The target is phosphoribosyl-AMP cyclohydrolase, an enzyme of histidine biosynthesis. The site on it takes in the end of a helix, several strand residues and the loops beside them, and the binder is a nanobody.

Target sequence: MVELNFEKSVDGLLPAVVQDYVSGEVLMLAYINKLSWEKTLETGQAHYWSRSRNSLWLKGESSGNVQVIHDILVDCDSDTVVFKVDQIGDAACHTGHRSCFFRRVHQGELVVEGKPLFDPAQVYGSK

Starting nanobody: QVQLQESGGGLVQAGGSLRLSCAASGTPYFIGEMGWYRQAPGKERELVASINNFGYAKYADSVKGRFTISRDNAKNTVYLQMNSLKPEDTAVYYCAVTERERGRPDGEQRYWGQGTQVTVSS

Modelled complex:
């Protein structure tokens, strides 16, 4: 398996930029450790590490909206990756937006661009 | 609809080798896993080996160390090198692929080849 430089990070986490494999749209940024990296390669589905839960996170495990990995790019010193994914269910963000980067800085304010693909309250309840 | 072209089966003496190949074509969808299953008369079809698009392979315990699966993603072709064949390996070998329609939660489908006979004589 390809190895990443997890030892360069104090907490053993490296960033993963997530892009749509067709359009190149940046969908989200999350963090991986050695375990989630190995699970991603093994399954072909994106796995991340949740610092808040201190646990492995299969993106979309409960919704079925997993990220199927088509390609992976590794940066020049092996401490950042890009996941080129098919985002099942179209929305990468728990807000229902395709991308977690749905707000634009404009004239001193955050302006929401686009509409959620689903109502988050209907999928995740009142959380 | 995906089309699977299998080749490489036949009759071989125990201790011999065969190489199976299976080429997938005719699909616009992503092919995630490829591999082989086998079915002997009176038995259920069982996994022999599978490989994903990153080269992660799984093997049945009965074939570990004797069979090697590999994949050429550019040709959508999977290979099974079968060495040290035993009479117990006699079966019809089926190519299997899993494809996925973009974006759909239920878009994963498995397709099977027609099967190729492998017969290992003692």
């Amino acid at each position: 398996m390809v190895e990443l430089n997890f030892e360069k990070s104090v907490d053993g986490l490296l960033p993963a930029v997530v892009q749509d494999y067709v359009s190149g749209e940046v969908l989200m940024l999350a963090y991986i450790n050695k375990l989630s990296w190995e699970k991603t390669l093994e399954t072909g589905q994106a796995h991340y590490w949740s610092r808040s839960r201190n646990s492995l996170w299969l993106k979309g495990e409960s919704s079925g909206n997993v990220q199927v990995i088509h390609d992976i790019l590794v940066d020049c010193d092996s401490d950042t990756v890009v996941f080129k994914v098919d985002q099942i269910g179209d929305a990468a963000c728990h807000t229902g937006h395709r991308s977690c980067f749905f707000r634009r800085v404009h004239q001193g304010e955050l302006v929401v661009e686009g509409k959620p693909l689903f109502d988050p309250a209907q999928v995740y309840g009142s959380k | 609809q995906v089309q699977l072209q299998e080749s490489g089966g036949g009759l071989v003496q125990a201790g011999g080798s065969l190489r199976l190949s299976c080429a997938a074509s005719g699909t616009p969808y992503f092919i995630g896993e490829m591999g082989w299953y086998r079915q002997a008369p009176g038995k259920e079809r069982e996994l022999v080996a599978s490989i994903n698009n990153f080269g992660y392979a799984k093997y049945a315990d009965s074939v570990k160390g004797r069979f090697t699966i590999s994949r050429d993603n550019a040709k959508n072709t999977v290979y099974l090198q079968m060495n040290s064949l035993k009479p117990e390996d006699t079966a019809v070998y089926y190519c299997a692929v899993t494809e996925r329609e973009r974006g759909r939660p239920d878009g994963e489908q498995r397709y099977w080849g027609q099967g190729t006979q492998v017969t290992v004589s003692s």

Numbering runs sequentially along each chain and follows no antibody scheme. All structures and outcomes here are computed, and none has been measured in an experiment.

At the start, the nanobody's CDR2 sits against the target's helix end at L41 and E42 and the strand carrying I69 and I72. CDR1 meets that strand at V68 and H70, while CDR3 reaches from I88 across to D20. Each round makes one or more swaps in the running best. Swapped residues are always the binder's, and the partners named for them are the target's.

## Round 1: F54D and Y56A

Both swaps are in CDR2. F54 lies against L41, G44, I69 and I72, while Y56 rests on M1 and E42 and hydrogen-bonds to E42.

The change seems to hurt predicted binding badly. The variant has no reliable placement on the target, so there are no new contacts to read. Aspartate would put a charge on a greasy patch, and alanine gives up both the tyrosine's ring and its hydroxyl. Either could be costly, and we cannot divide the blame.

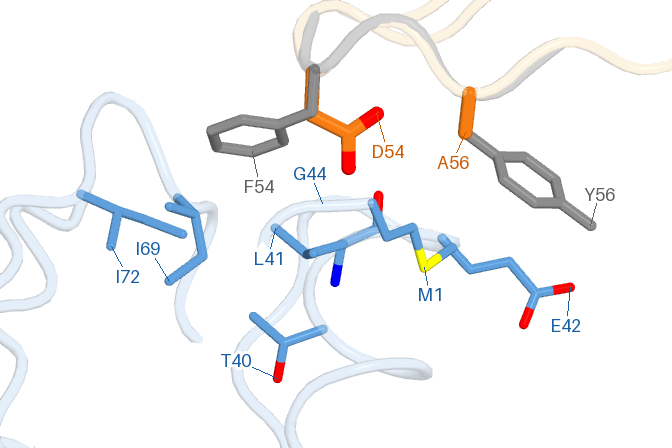
F54D and Y56A laid onto the earlier pose near M1, L41, E42, I69 and I72, with old side chains gray, new ones orange and target residues blue. Throughout, dashed lines are the polar contacts of just the one model drawn; only those that persist from model to model count as bonds in the text.

## Round 2: G32P

G32, in CDR1, makes no lasting contact with the target.

G32P strengthens predicted binding and becomes the running best. The proline finds no steady partner either, and the binder's N53 actually loses its hydrogen bond to the I69 backbone, so the contacts do not explain the gain. Replacing the most flexible residue with the most constrained may help hold the loop in a useful shape.

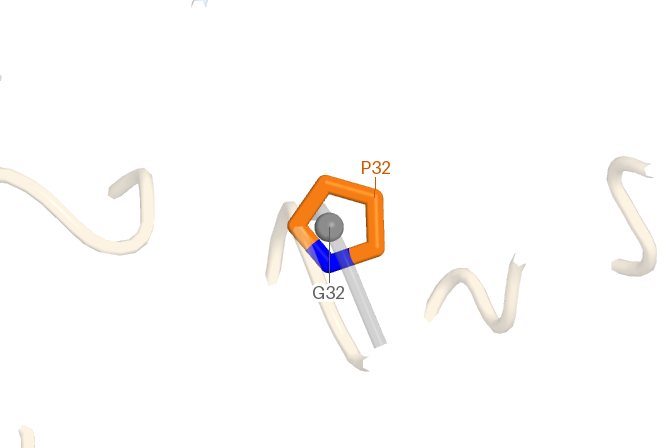
G32P, with no target residue near enough to be drawn.

## Round 3: R104I

R104, in CDR3, only grazes I88.

Put simply, R104I is expected to make this binder stick less tightly, and we keep the arginine. Isoleucine gets no closer a hold on I88. My guess is that the position faces mostly solvent, where a hydrophobic side chain gains nothing by burial.

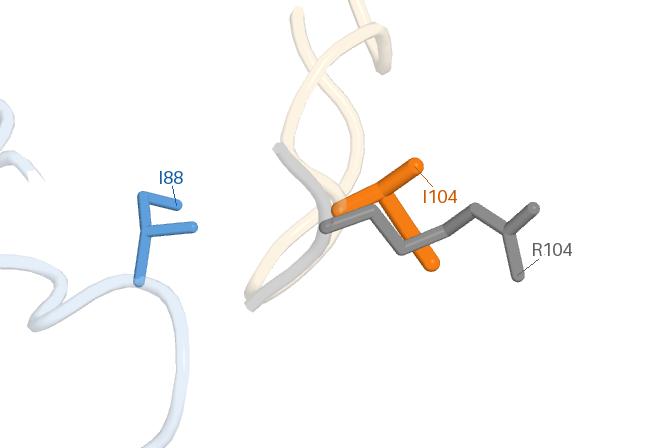
R104I beside the target's I88.

## Round 4: F30Q

The ring of F30, in CDR1, lies against V68 and H70.

The F30Q variant engages the target less strongly in the prediction than the running best does, and it is set aside. Glutamine keeps contact with H70 and hydrogen-bonds to the backbone of I69 and H70, but it leaves V68. Those bonds apparently do not make up for a broad, flat ring, perhaps because polar groups must shed water to form them.

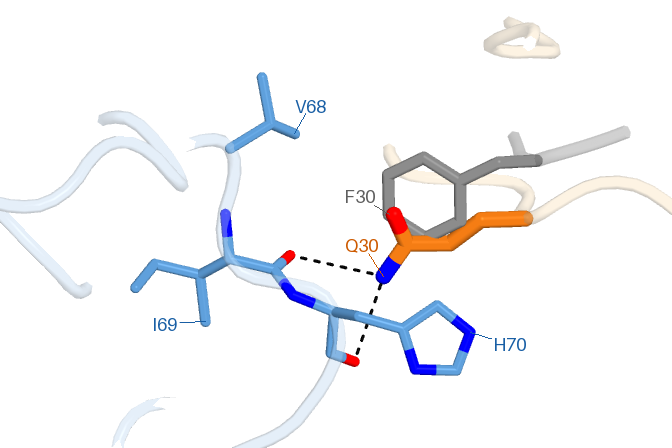
F30Q with the target's V68, I69 and H70.

## Round 5: N53W and F54I

These are neighbours in CDR2. In the running best, N53 only brushes I69 and H70, and F54 sits against G44, I69, D71 and I72.

The double change seems to do severe harm to predicted binding, and neither swap is kept. No trustworthy pose emerges. Tryptophan may be too large for a spot so near the target strand, and isoleucine, which branches close to the backbone, may fit poorly despite being hydrophobic. This round cannot separate the two.

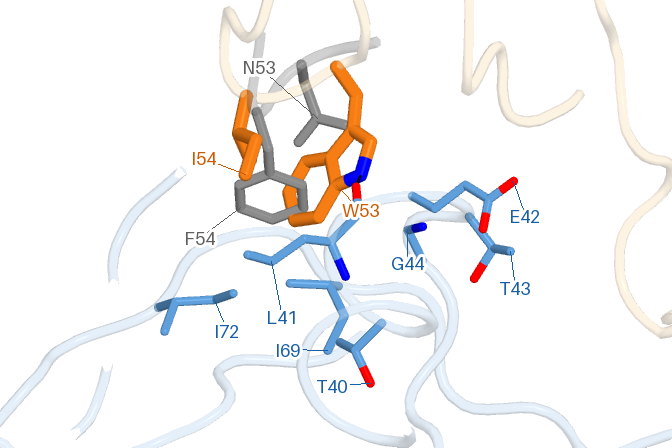
N53W and F54I near the target's L41, E42, G44, I69 and I72.

## Round 6: R102L

R102, in CDR3, forms a salt bridge with D20 and lies along Y21, V22 and D86. It also comes near the like charge of the target's R98.

R102L sharply weakens predicted binding, so arginine stays. The variant cannot be placed on the target with any confidence. Leucine would remove any repulsion from R98, but it is shorter and cannot pair with D20. Arginine's reach and charge are evidently worth much more than that relief.

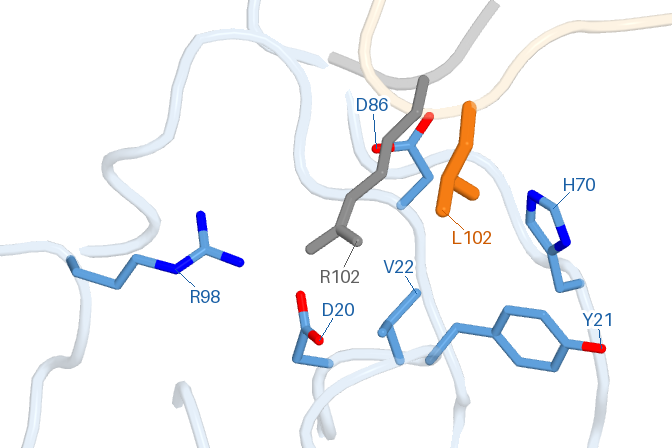
R102L with the target's D20, Y21, V22, D86 and R98.

## Round 7: R104M

This swap replaces the CDR3 arginine that skims I88 with methionine, which is also long and flexible but uncharged.

Put simply, the prediction has R104M sticking less tightly, and it is dropped. Methionine makes the same marginal contact with I88. Since it fares as isoleucine did, hydrophobic character looks a likelier cause than branching, though the contacts do not show it.

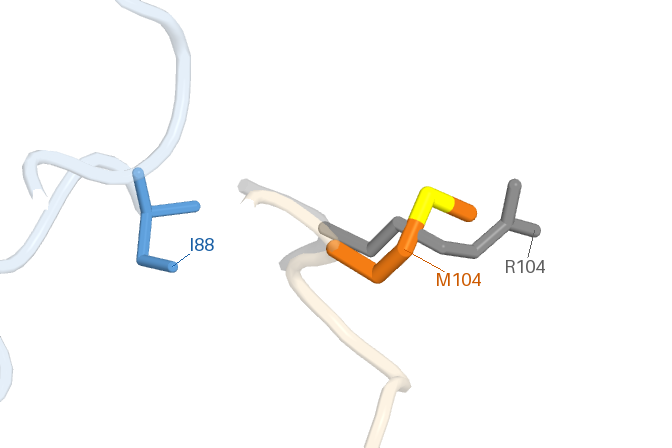
R104M next to the target's I88.

## Round 8: Y29H and E101K

Y29, in CDR1, has no steady partner on the target. E101, in CDR3, makes only glancing contact with D86.

This variant is predicted to engage the target more strongly than the running best, and both swaps go forward alongside G32P. H29 still has no steady partner, and K101 is just as marginal against D86. Trading a negative charge for a positive one near an aspartate could help at a distance. No salt bridge appears, however, and neither swap is tested alone, so the credit belongs to the pair.

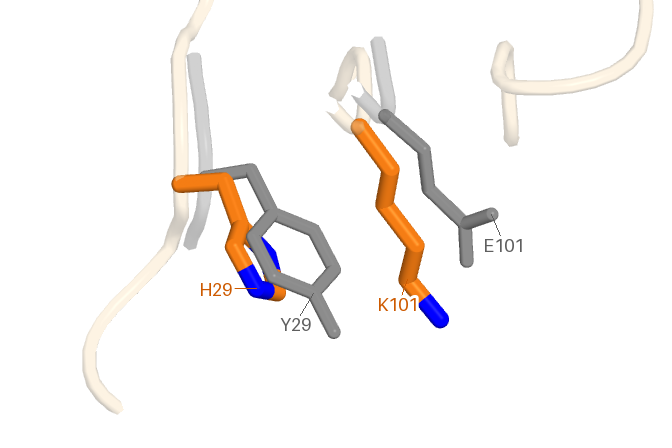
Y29H and E101K, with no target residue close enough to be shown.

## Round 9: P28F

P28 sits in CDR1, without any consistent contact with the target.

The P28F change seems to do essentially nothing to predicted binding, and the running best stands. The new ring finds no partner. Over in CDR3, R102 loses its contact with D86 and G103 its backbone hydrogen bond to G89, with no evident cost. A large side chain presumably adds little where it has nothing to lie against.

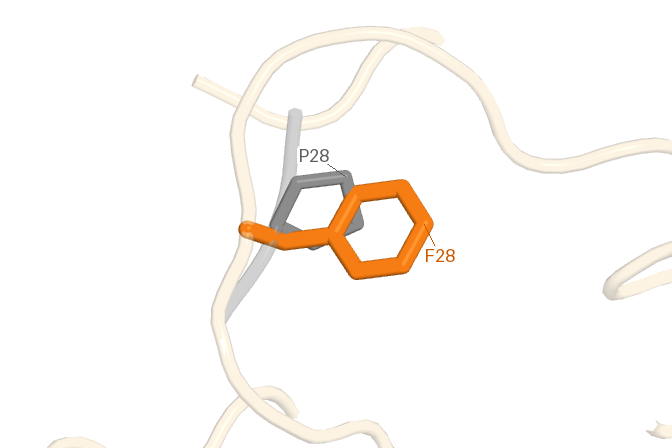
P28F, with no target residue within drawing range.

## Round 10: R104S

Here R104, at the fringe of I88, becomes a small polar serine.

R104S leaves predicted binding about unchanged and is not adopted. Serine still just brushes I88, and the bond between the binder's G103 and the target's G89 drops out. So position 104 seems to need neither length nor charge, which suggests that isoleucine and methionine suffered for being greasy.

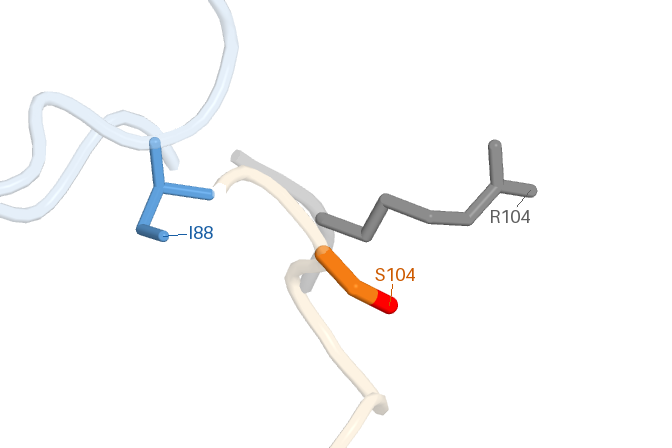
R104S alongside the target's I88.

## Round 11: F54L

In the running best, F54 of CDR2 contacts L41, G44, I69, D71 and I72.

Put simply, F54L is predicted to make this binder stick more tightly, and it joins the running best. Leucine gives up G44 and D71 but keeps the hydrophobic L41, I69 and I72. Its neighbours gain as well: N53 now hydrogen-bonds to the backbone of I69 and H70, and Y56 picks up L41.

The smaller side chain probably lets CDR2 seat itself better while still covering the patch. Isoleucine may lack the shape to do that, but it came paired with N53W, so the comparison is not clean.

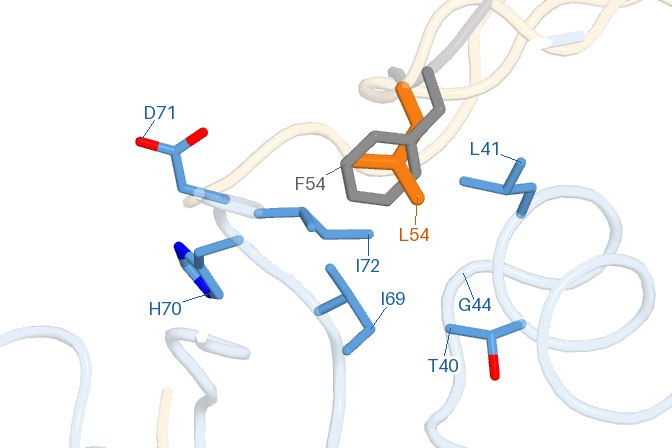
F54L among the target's L41, G44, I69, H70, D71 and I72.

## Round 12: N52H and N53L

Both CDR2 asparagines hydrogen-bond to the target's backbone, N52 at L41 and E42, and N53 at I69 and H70.

The variant engages the target far less strongly in the model than the running best does, so both asparagines stay. H52 merely rests against G44, L53 hardly reaches I69 and H70, and the hydrogen bonds from both positions are gone. Asparagine's compact amide suits exposed backbone, whereas leucine's side chain cannot hydrogen-bond and histidine has a different geometry. Losing these bonds is the likely cause, though we cannot say which swap costs more.

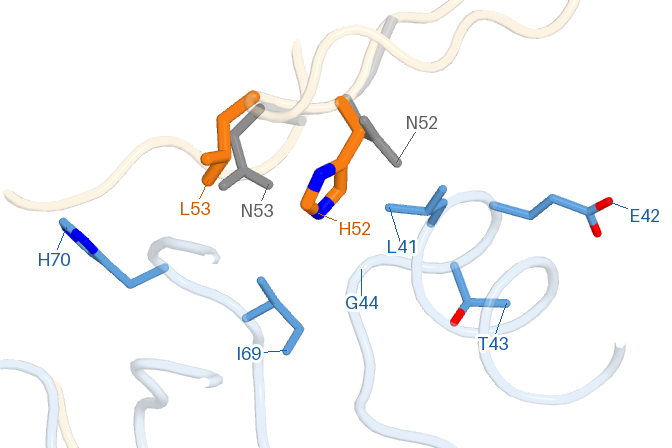
N52H and N53L with the target's L41, E42, G44, I69 and H70.

## Round 13: R104K

Lysine replaces R104, keeping a positive charge where CDR3 passes lightly by I88.

The R104K change seems to make no real difference to predicted binding, and arginine remains. Lysine touches I88 just as faintly. This fits the picture of an exposed position that accepts polar side chains and disfavors hydrophobic ones.

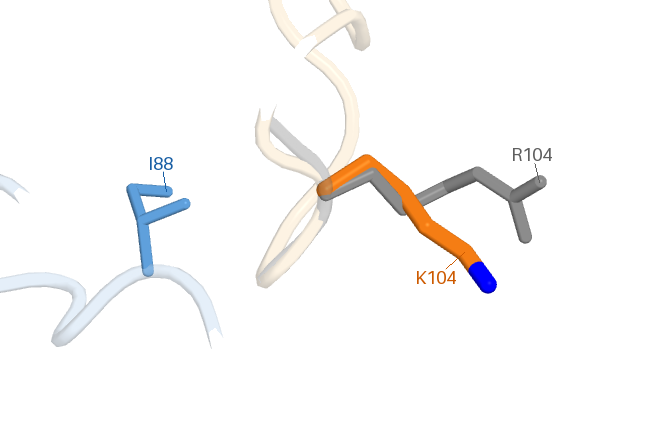
R104K near the target's I88.

## Round 14: F30L

F30 of CDR1 covers V68 and H70, and this swap makes it aliphatic.

F30L greatly weakens predicted binding and is discarded. Leucine still touches V68 and H70, but the whole pose shifts. The binder's H29 gains a hydrogen bond to D86 and contact with I88, and its P32 meets Q45. Meanwhile N53 loses its bond to H70, Y56 no longer lies against E42, and R100 leaves V68.

Taken with F30Q, this suggests that the aromatic ring itself matters, perhaps by setting how the binder sits on the strand. The same phenylalanine-to-leucine swap can thus have opposite effects at two spots in one interface.

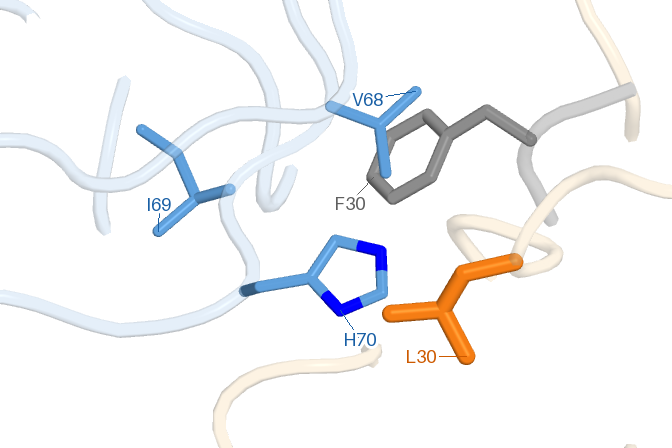
F30L at the target's V68, I69 and H70, with the old binder laid onto the new pose.

## Round 15: R100V

R100, in CDR3, lies against V68 and I88.

Put simply, R100V is expected to loosen the binder's hold, and it is not kept. Valine makes no steady contact with the target. Although both partners are hydrophobic, it is probably too short to reach them, whereas arginine can lay its long side chain across both.

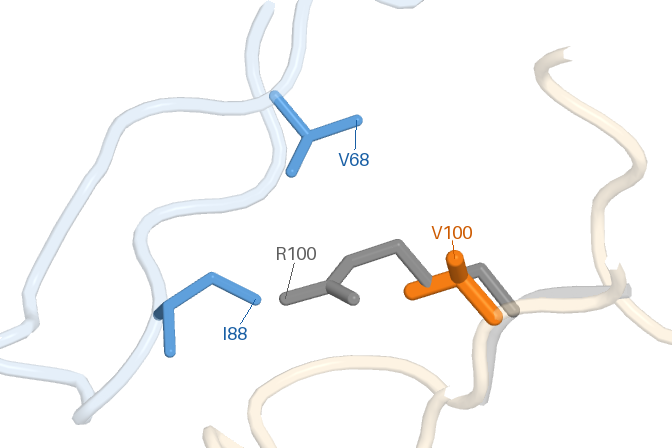
R100V with the target's V68 and I88.

## Round 16: P105G

P105, in CDR3, rests on I88.

The P105G variant is predicted to engage the target about as strongly as the running best, which therefore stands. Glycine keeps only a faint contact with I88, and the binder's G103 loses its backbone bond to G89. Both interactions appear to be dispensable here.

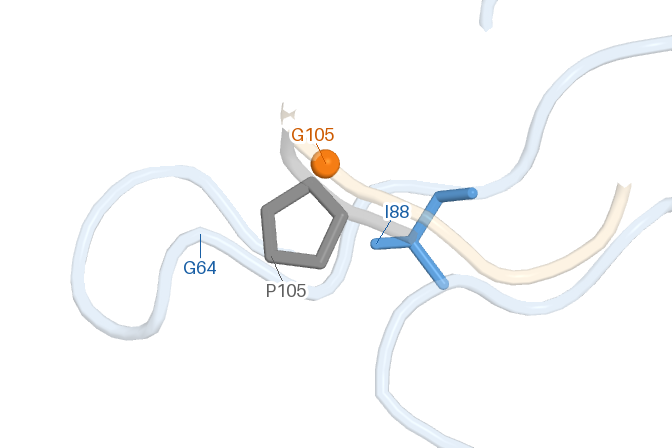
P105G with the target's G64 and I88.

## The overall best

The best design comes from round 11 and carries Y29H, G32P, F54L and E101K. Its predicted binding is far better than the starting nanobody's, and its modelled interface is a confident one. Of the four swaps, only F54L sits firmly against the target.

Final sequence: QVQLQESGGGLVQAGGSLRLSCAASGTPHFIPEMGWYRQAPGKERELVASINNLGYAKYADSVKGRFTISRDNAKNTVYLQMNSLKPEDTAVYYCAVTERKRGRPDGEQRYWGQGTQVTVSS

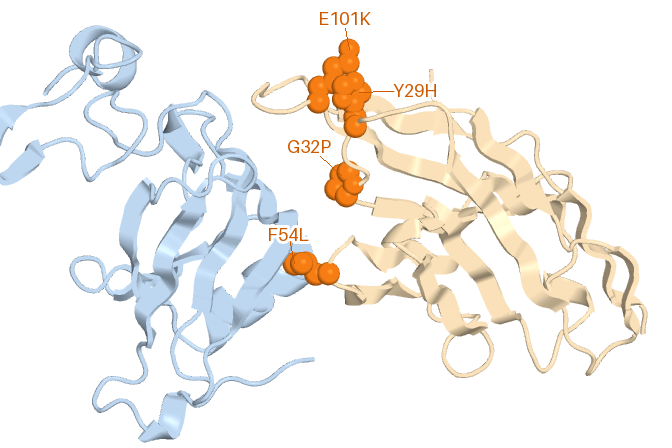
The whole final complex, with the target pale blue, the binder pale orange and the side chains that differ from the start as orange spheres.

## What this target wants

The predictions favor an aromatic ring at binder position 30, over the target's V68 and H70, and a long, positive arginine at 102 to meet D20. Position 100 seems to need enough length to reach V68 and I88. In CDR2, they favor leucine at 54 against L41, I69 and I72, with asparagines at 52 and 53 bonding to the target's backbone and tyrosine at 56 against E42. The evidence for those last three comes only from paired swaps.

Away from the main contacts, the predictions favor proline at 32 and the pairing of H29 with K101. Positions 28 and 105 tolerate the swaps tried, and 104 does best when it stays polar.

They argue against giving up the ring at 30, putting short hydrophobic residues at 100 or 102, making 104 greasy, or replacing the hydrogen-bonding side chains of CDR2. They also caution against trusting a new hydrogen bond on its own, since both swaps at position 30 bring new bonds and still lower predicted binding.